Varying an antibody Fv against a GIY-YIG domain-containing protein

The target is a GIY-YIG domain-containing protein from a Puniceicoccaceae bacterium, possibly a single domain of it: MSSYSQSGTWSVYIIRCADSTLYTGISTNVTRRFEEHTSSSPRSAKYLRGRTPLELIYAKEIGTQSEATIEERRIKALTKAQKLNLVAELS

The starting antibody Fv: VH: DVQLQESGPGLVKPSQSLSLTCTVTGYSITRGGYWNWIRQFPGNELEWMGYIHFLGFTAYNPSLKSRISITRDTSKNQFFLQLNPVTTEDTATYYCARSIFGSSGFAYWGQGTLVTVSA VL: DIKMTQSPSLMSASPGEKVTMTCSASSSSPYLYWYQQKPRSSPKPWIYLISKLASGVPARFSGSGSGTSYSLTISSMEAEDAATYYCQQHFIPRITFGAGTKLEIK

Folding the sequences together gives this model.
């Protein structure tokens, strides 16, 4: 970042793949990132290529990139059932 | 608690547009979940019509895709159904409902509103 | 398009009787749900993710299945279980309901 405030709140998100597997990522703009994943963009994640169609099932604002990275790692370590429970807790 | 309430005209003429509003209280439609329209025909068959996702993505039942639009007004915490044109076969009770993927499904429903399509 | 077939469309059972109804899908997904609906009420969540009971659902209910074939079972029928039951599948991007099984008490 330059010396100016560049406000970017990092979010964690979960995508459901066509094979029913779950992918976890982080971004400052989940909408844009999901659109990249659903397109033929070279920015799409390697894991998600070939697993379309995709569905965004979870997003939560976290804070700094460091905090979101920690949360991403925690979520990736969860079982599929535990990830689905996390999605259910949005209510 | 999340509460959903449908509103709109109960009678619509064939070839015209059906417009319904779902007013949501107790939860922001931009915070999470899927904001759905579901209808139930006089023979009790349920049909999922479509949703608007909390980030604004939409998905529609392919059988309705040429006729349906779901939009929202996040400042009023409302989402909307437009079905155009309608026929008498669109007579049904219309529900709005919230779902969360991987959870208990459609846990929160409105009371439903009967829409009759008749000349 | 994805079709869900429920069988039977209508059944009845005596108190204490075991009840089983089925739902067949045109394609496989673990995101399968069951709803209970009584007259003049909206459907209520009953079973989610094939076999998990929604909050407040009596333990006599169970769900099972794999692939394209799923069942809802009541181990011992009670009068309050008389209702219509719908299965529903969440497949990307669409959501599809079965036509329902109406369960009556004898």
């Amino acid at each position: 970042m330059s010396s100016y405030s560049q406000s970017g709140t990092w979010s964690v998100y979960i995508i459901r793949c066509a094979d029913s597997t779950l992918y976890t990522g982080i971004s400052t703009n989940v909408t844009r990132r999901f659109e990249e994943h659903t397109s033929s963009s070279p920015r799409s994640a390697k894991y998600l290529r070939g697993r379309t169609p995709l569905e965004l099932i979870y997003a939560k604002e976290i804070g700094t990139q460091s905090e979101a990275t920690i949360e991403e790692r925690r979520i990736k370590a969860l079982t599929k059932a535990q990830k689905l429970n996390l999605v259910a807790e949005l209510s | 608690d999340v509460q959903l309430q449908e509103s709109g005209p109960g009678l619509v003429k064939p070839s015209q547009s059906l417009s319904l509003t779902c007013t949501v209280t107790g939860y922001s439609i931009t915070r999470g979940g899927y904001w759905n329209w579901i209808r139930q025909f006089p023979g009790n068959e349920l049909e999922w019509m479509g949703y608007i996702h909390f980030l604004g993505f939409t998905a529609y039942n392919p059988s309705l895709k040429s006729r349906i639009s779901i939009t929202r007004d996040t400042s009023k915490n409302q989402f909307f159904l437009q079905l155009n044109p309608v026929t008498t076969e669109d007579t049904a009770t219309y529900y709005c409902a919230r779902s969360i993927f991987g959870s208990s499904g459609f846990a929160y429903w409105g009371q439903g509103t009967l829409v009759t399509v008749s000349a | 398009d994805i079709k869900m077939t429920q069988s039977p469309s209508l059944m009845s059972a005596s108190p204490g009787e075991k009840v089983t109804m089925t739902c067949s899908a045109s394609s496989s997904s673990p995101y399968l749900y069951w709803y209970q609906q009584k007259p003049r009420s909206s459907p209520k969540p009953w079973i989610y993710l094939i076999s998990k009971l929604a909050s407040g659902v009596p333990a006599r209910f169970s769900g099972s299945g794999s692939g394209t074939s799923y069942s809802l079972t009541i181990s011992s029928m009670e009068a309050e279980d008389a209702a219509t039951y719908y299965c529903q599948q969440h497949f990307i991007p669409r959501i599809t309901f079965g036509a329902g099984t109406k369960l009556e008490i004898k």

Residues are numbered sequentially along each chain, not by an antibody scheme. Antibody residues are marked heavy or light, and unmarked residues belong to the target. Every structure and binding effect described here is computed, not measured.

The site centers on a strand running from L54 to A59, with R16 and C17 on another strand. Helices contribute V30, T31 and F34, as well as L84, V87 and A88, and the chain ends in L90 and S91. In the starting model, heavy CDR-H2 lies against L56, A59 and the V30 helix. Heavy CDR-H3 reaches R16, I57 and the C-terminal helix, while light CDR-L3 meets R16 and E55. Each variant is built on, and compared with, the best design so far, called the working design.

The first variant combines heavy H53F, heavy G102A and light I92V, and predicted binding is improved. Heavy F53 gives up the histidine's hydrogen bond to the L56 backbone but rests against both L56 and I57, a suitable setting for a nonpolar ring. Heavy A102 packs against L84, which the glycine only grazed. Light V92 keeps the isoleucine's contacts and adds A18. Elsewhere, heavy F101 gains V87, while heavy Y27 and heavy Y34 lose hydrogen bonds to L90 and E55, respectively. Better nonpolar packing may outweigh these losses, though no single change can be credited. This becomes the working design.

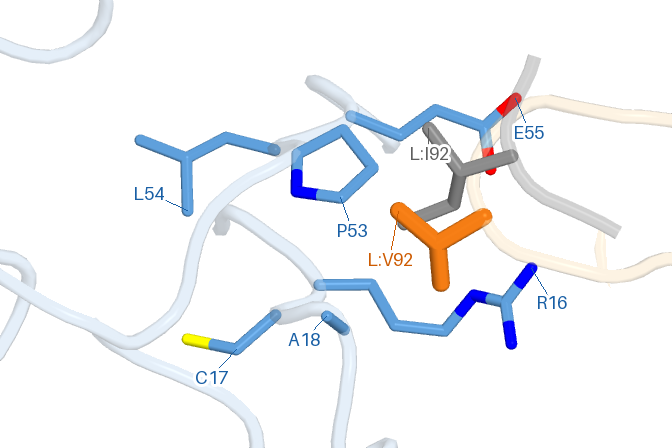
Light I92V beside R16, C17, A18 and P53 to E55, with the old side chain gray, the new one orange and target residues blue. Only one of the repeated predictions is pictured each time, with dashes for its possible hydrogen bonds; the discussion ignores those that don't recur across predictions.

With heavy F101W, in CDR-H3, the modelled interface deteriorates sharply. The phenylalanine sits among R16, I57, L84 and V87. Tryptophan adds a hydrogen bond to E55 but loses V87, and both heavy Y51 and light H90 stop packing against E55. The larger ring probably disturbs its neighbors by more than the new bond repays. Heavy F101 stays.

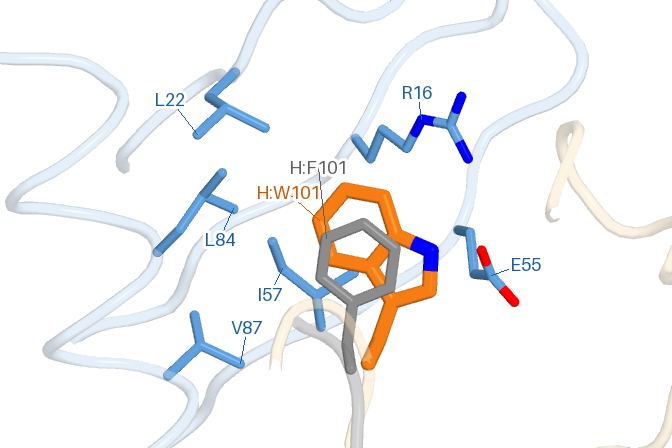
Heavy F101W with R16, L22, E55, I57, L84 and V87.

Heavy F54H together with heavy F57V, both in CDR-H2, is favored by the calculation. Heavy F54 leaned on Y4, whereas the histidine only brushes A59. Heavy V57 keeps T31, F34 and L56 and lets go of E35. Nearby, heavy F53 now reaches Y58 and heavy L55 reaches A59. Shedding bulk may let the loop settle closer to the strand, although the two changes are not separated. Both enter the working design.

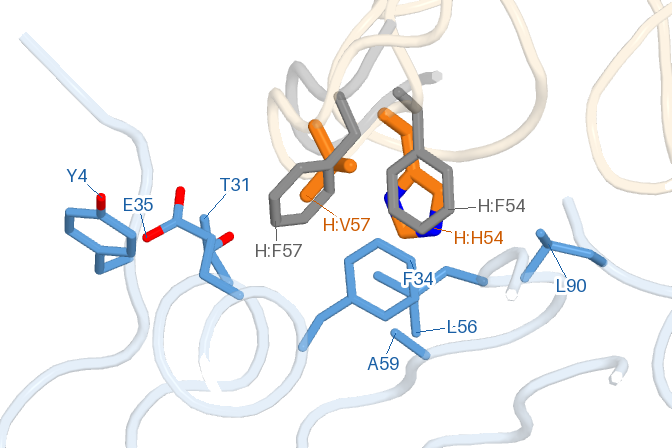
Heavy F57V and heavy F54H near Y4, T31, F34, E35, L56, A59 and L90.

The pairing of heavy F53I and heavy L55A is predicted to bind far more weakly, and the model cannot place the antibody with confidence. In the working design, heavy F53 spans L56, I57 and Y58, and heavy L55 bridges V30 and A59. Smaller side chains at both positions plausibly remove too much of the loop's nonpolar surface. Neither change is kept.

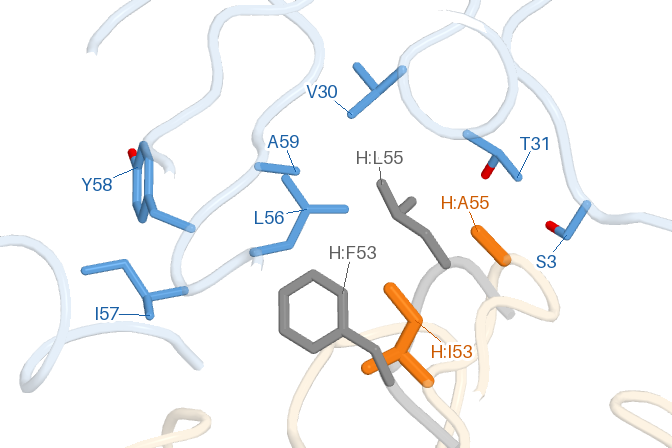
Heavy F53I and heavy L55A, laid onto the earlier design's pose, with V30, T31 and L56 to A59.

Heavy Y34W, in CDR-H1, reduces predicted binding. The tyrosine hydrogen-bonds to the L56 backbone, while tryptophan packs against I57 without that bond. Heavy V57 also loses L56, and light F91 loses a backbone hydrogen bond to R16. Extra ring surface seems a poor substitute for a well-placed hydroxyl, and the tyrosine is retained.

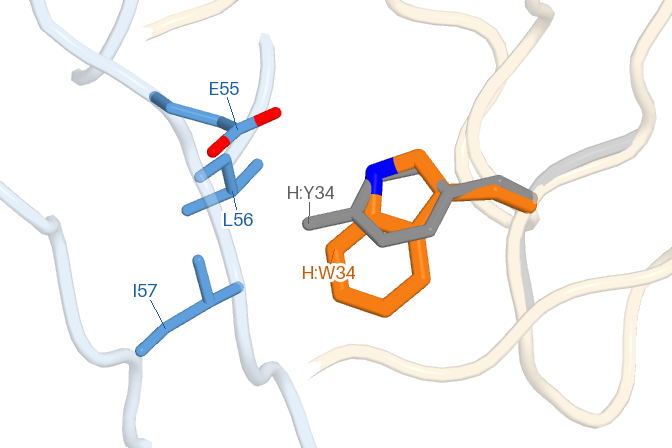
Heavy Y34W beside E55, L56 and I57.

Light P93V, in CDR-L3, leaves predicted binding essentially unchanged. Both residues touch P53 and E55. Valine, which unlike proline has a backbone NH, adds a backbone hydrogen bond to E55. That gain may be offset by the loss of proline's rigidity, but the contacts do not settle the matter. The working design keeps proline.

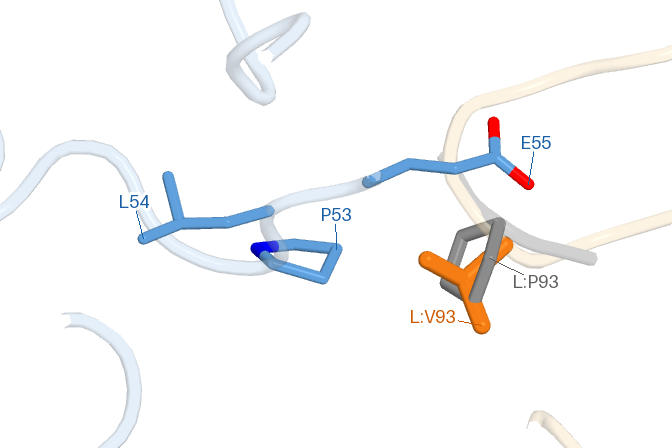
Light P93V next to P53, L54 and E55.

A variant carrying heavy F53Q and heavy F101T is strongly disfavored by the calculation, and no reliable binding position emerges. One ring covered L56 to Y58, and the other sat among R16, I57, L84 and V87. Glutamine and threonine are more polar and lack a flat face, so they probably serve these largely nonpolar patches poorly. The variant is set aside.

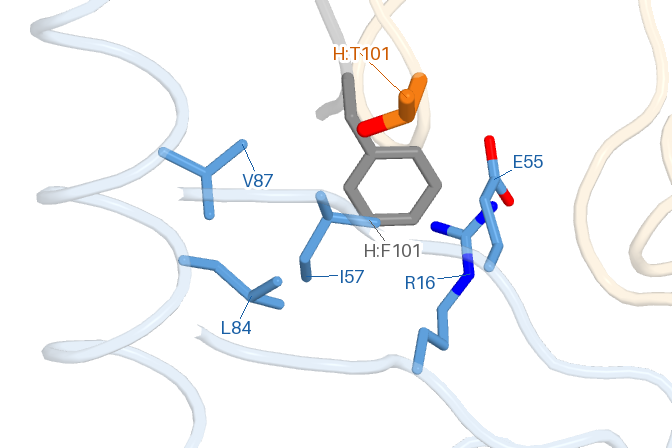
Heavy F101T with R16, E55, I57, L84 and V87.

Heavy F53K with heavy F101V is predicted to bind much worse, again with no dependable placement. Lysine would bring a charge to the L56 and I57 surface. Valine is nonpolar but probably too short to reach from R16 to V87. The cost cannot be divided between them, and both phenylalanines remain.

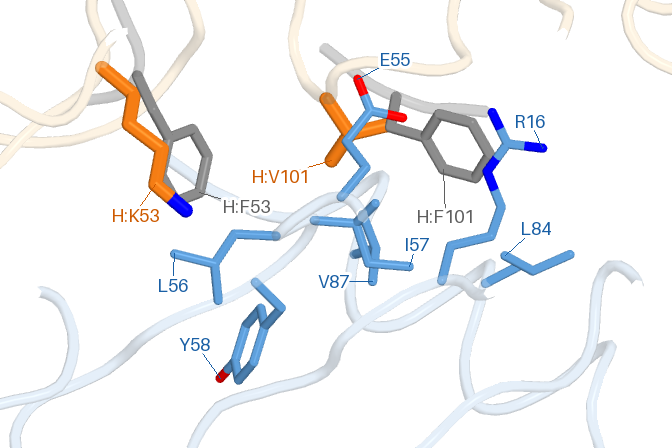
Heavy F101V and heavy F53K, overlaid on the earlier design's pose, with R16, E55 to Y58, L84 and V87.

When heavy Y34M, heavy V57Y and heavy S103M are made together, the modelled interface deteriorates. Heavy M34 touches I57 but lacks the hydrogen bond to the L56 backbone. Heavy Y57 meets only F34, where valine also met T31 and L56. Heavy M103, in CDR-H3, firms up a marginal contact with A88, apparently too little to make up for the losses. None is carried forward.

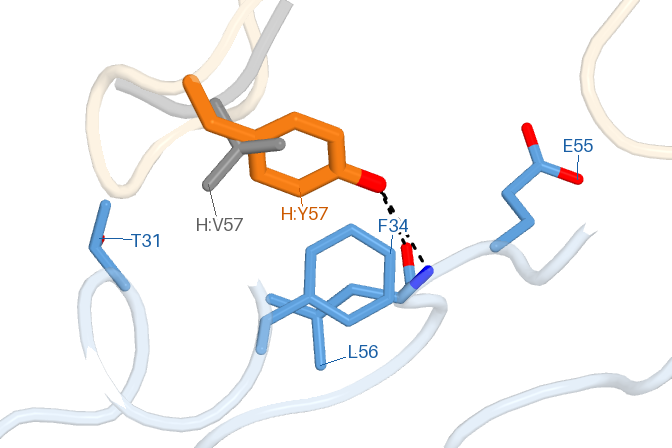
Heavy V57Y among T31, F34, E55 and L56.

With heavy L55I alone, the antibody is predicted to bind more tightly. Isoleucine lies against V30 and A59 just as leucine did, so the contacts do not explain the gain. Branching closer to the backbone may fit this gap better or steady CDR-H2. The change joins the working design.

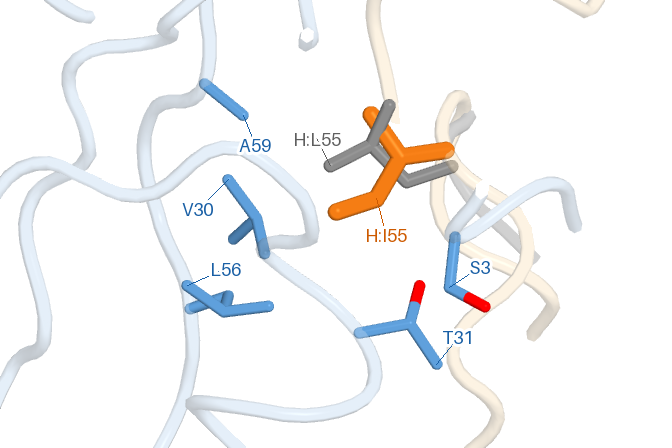
Heavy L55I with S3, V30, T31, L56 and A59.

Combining heavy Y34W and heavy F101Y reduces predicted binding. Heavy W34 touches I57 and V87 but again forfeits the bond to L56. Heavy Y101 leaves R16, I57 and L84 and only skims V87, perhaps because its hydroxyl is hard to bury there. Heavy A102 loses L84, and heavy H54 loses a hydrogen bond that it makes to the A59 backbone in the working design. The tryptophan was already unfavorable alone, so the tyrosine's share is uncertain. Both are dropped.

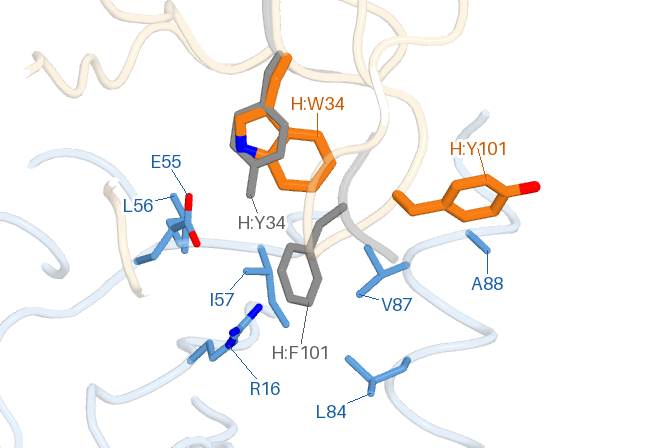
Heavy F101Y and heavy Y34W near R16, E55 to I57, L84, V87 and A88.

Heavy Y34V is disfavored by the calculation. The short side chain makes no lasting contact with the target, and the bond to L56 is gone. Heavy H54 also leaves A59, and heavy F101 trades R16 for E55. Light Y31 gains a hydrogen bond to R16, which seemingly does not compensate. Tyrosine stays, since every replacement so far has cost the same backbone bond.

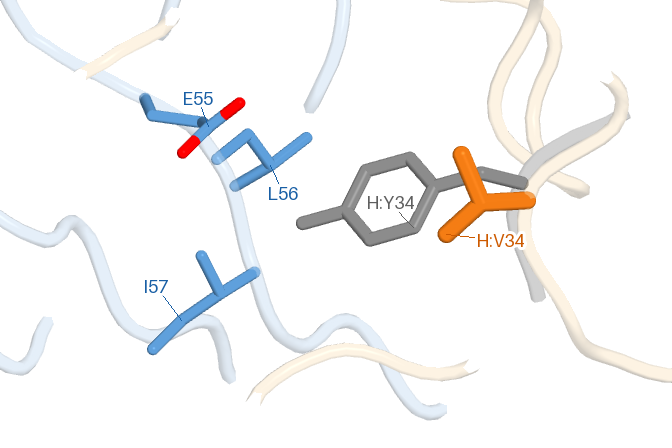
Heavy Y34V alongside E55, L56 and I57.

For light H90F, in CDR-L3, predicted binding is greatly reduced, and the complex cannot be modelled with confidence. The histidine packs against E55 and hydrogen-bonds to it, while its backbone bonds to R16. Phenylalanine has no polar ring atoms to offer a carboxylate, and would likely leave E55 covered but short of a partner. The histidine is kept.

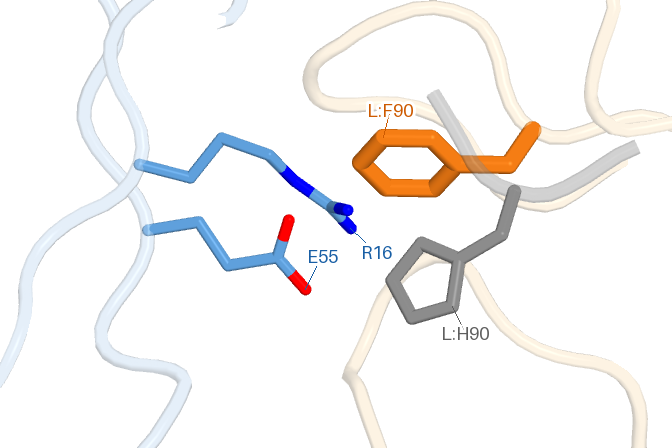
Light H90F with R16 and E55.

The combination of heavy F53S, heavy R98L and heavy S103N is predicted to bind far worse, with the antibody's position left uncertain. Serine cannot cover L56 to Y58 as the ring does, and leucine cannot reproduce the hydrogen bond from heavy R98, in CDR-H3, to the L90 backbone. Heavy S103 had only slight contact with A88. The first two changes are the likelier causes, though none is isolated. The working design stands.

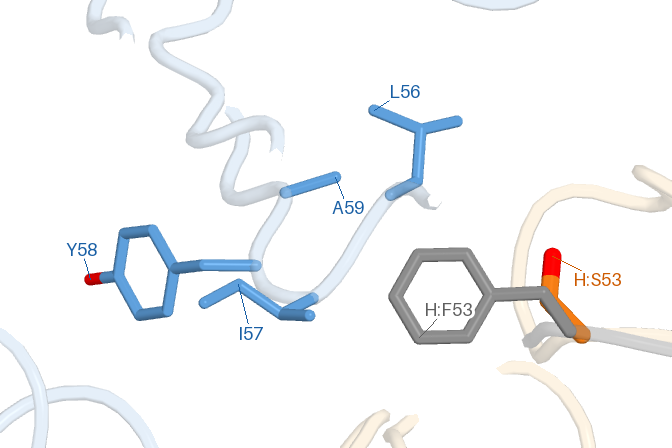
Heavy F53S, placed on the earlier design's pose, with L56 to A59.

With heavy F53H and heavy F101I, the modelled interface deteriorates markedly. Heavy H53 holds only L56, giving up I57 and Y58. Heavy I101 keeps R16 and I57 but no longer reaches L84 or V87. Heavy I55 gains a backbone hydrogen bond to T31 and heavy A102 picks up V87, yet these apparently cannot replace the lost ring packing. The variant is not adopted.

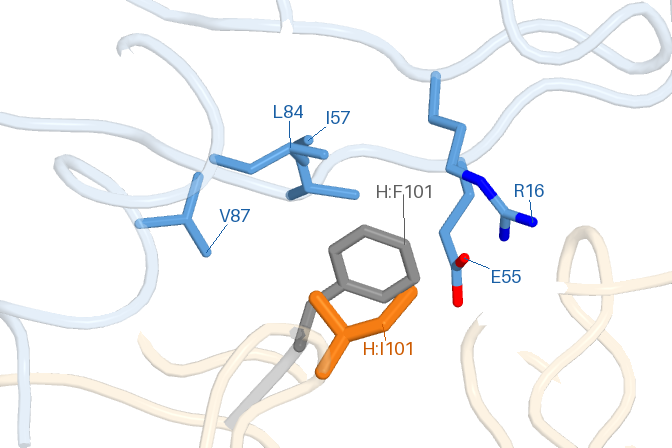
Heavy F101I among R16, E55, I57, L84 and V87.

The best design overall is the working design reached with heavy L55I: VH: DVQLQESGPGLVKPSQSLSLTCTVTGYSITRGGYWNWIRQFPGNELEWMGYIFHIGVTAYNPSLKSRISITRDTSKNQFFLQLNPVTTEDTATYYCARSIFASSGFAYWGQGTLVTVSA VL: DIKMTQSPSLMSASPGEKVTMTCSASSSSPYLYWYQQKPRSSPKPWIYLISKLASGVPARFSGSGSGTSYSLTISSMEAEDAATYYCQQHFVPRITFGAGTKLEIK

It differs from the start by heavy H53F, F54H, L55I, F57V and G102A, and light I92V. It is predicted to bind far better than the starting Fv, and its interface is modelled with confidence.

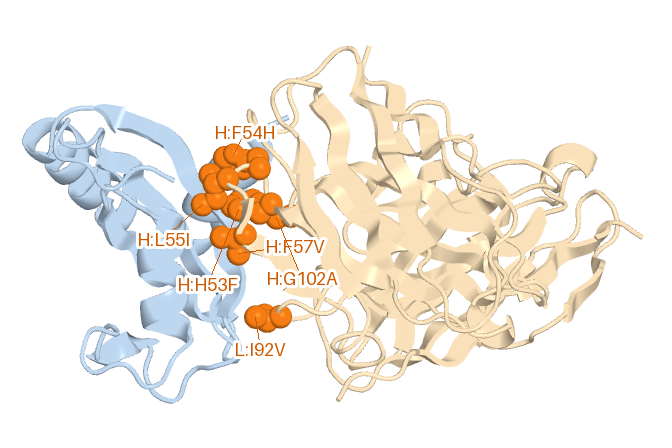
The whole final complex, with the target pale blue, the antibody pale orange and the side chains that differ from the start as orange spheres.

For this target, the predictions favor nonpolar packing around the L54 to A59 strand, with polar partners for its backbone and for E55. Phenylalanine is preferred at heavy 101, between R16, I57, L84 and V87, and at heavy 53, across L56 to Y58, although heavy 53 was never changed alone. Heavy 34 is best served by a tyrosine that bonds to the L56 backbone, and light 90 by a histidine that bonds to E55. Isoleucine suits heavy 55, between V30 and A59. Compact nonpolar residues at heavy 57, heavy 102 and light 92, and histidine at heavy 54, are supported only as parts of combined changes, while light 93 accepts proline or valine. The calculations argue against enlarging heavy 101 to tryptophan, replacing both phenylalanines with polar or smaller residues, and trading the hydrogen bonds of heavy Y34 or light H90 for nonpolar bulk.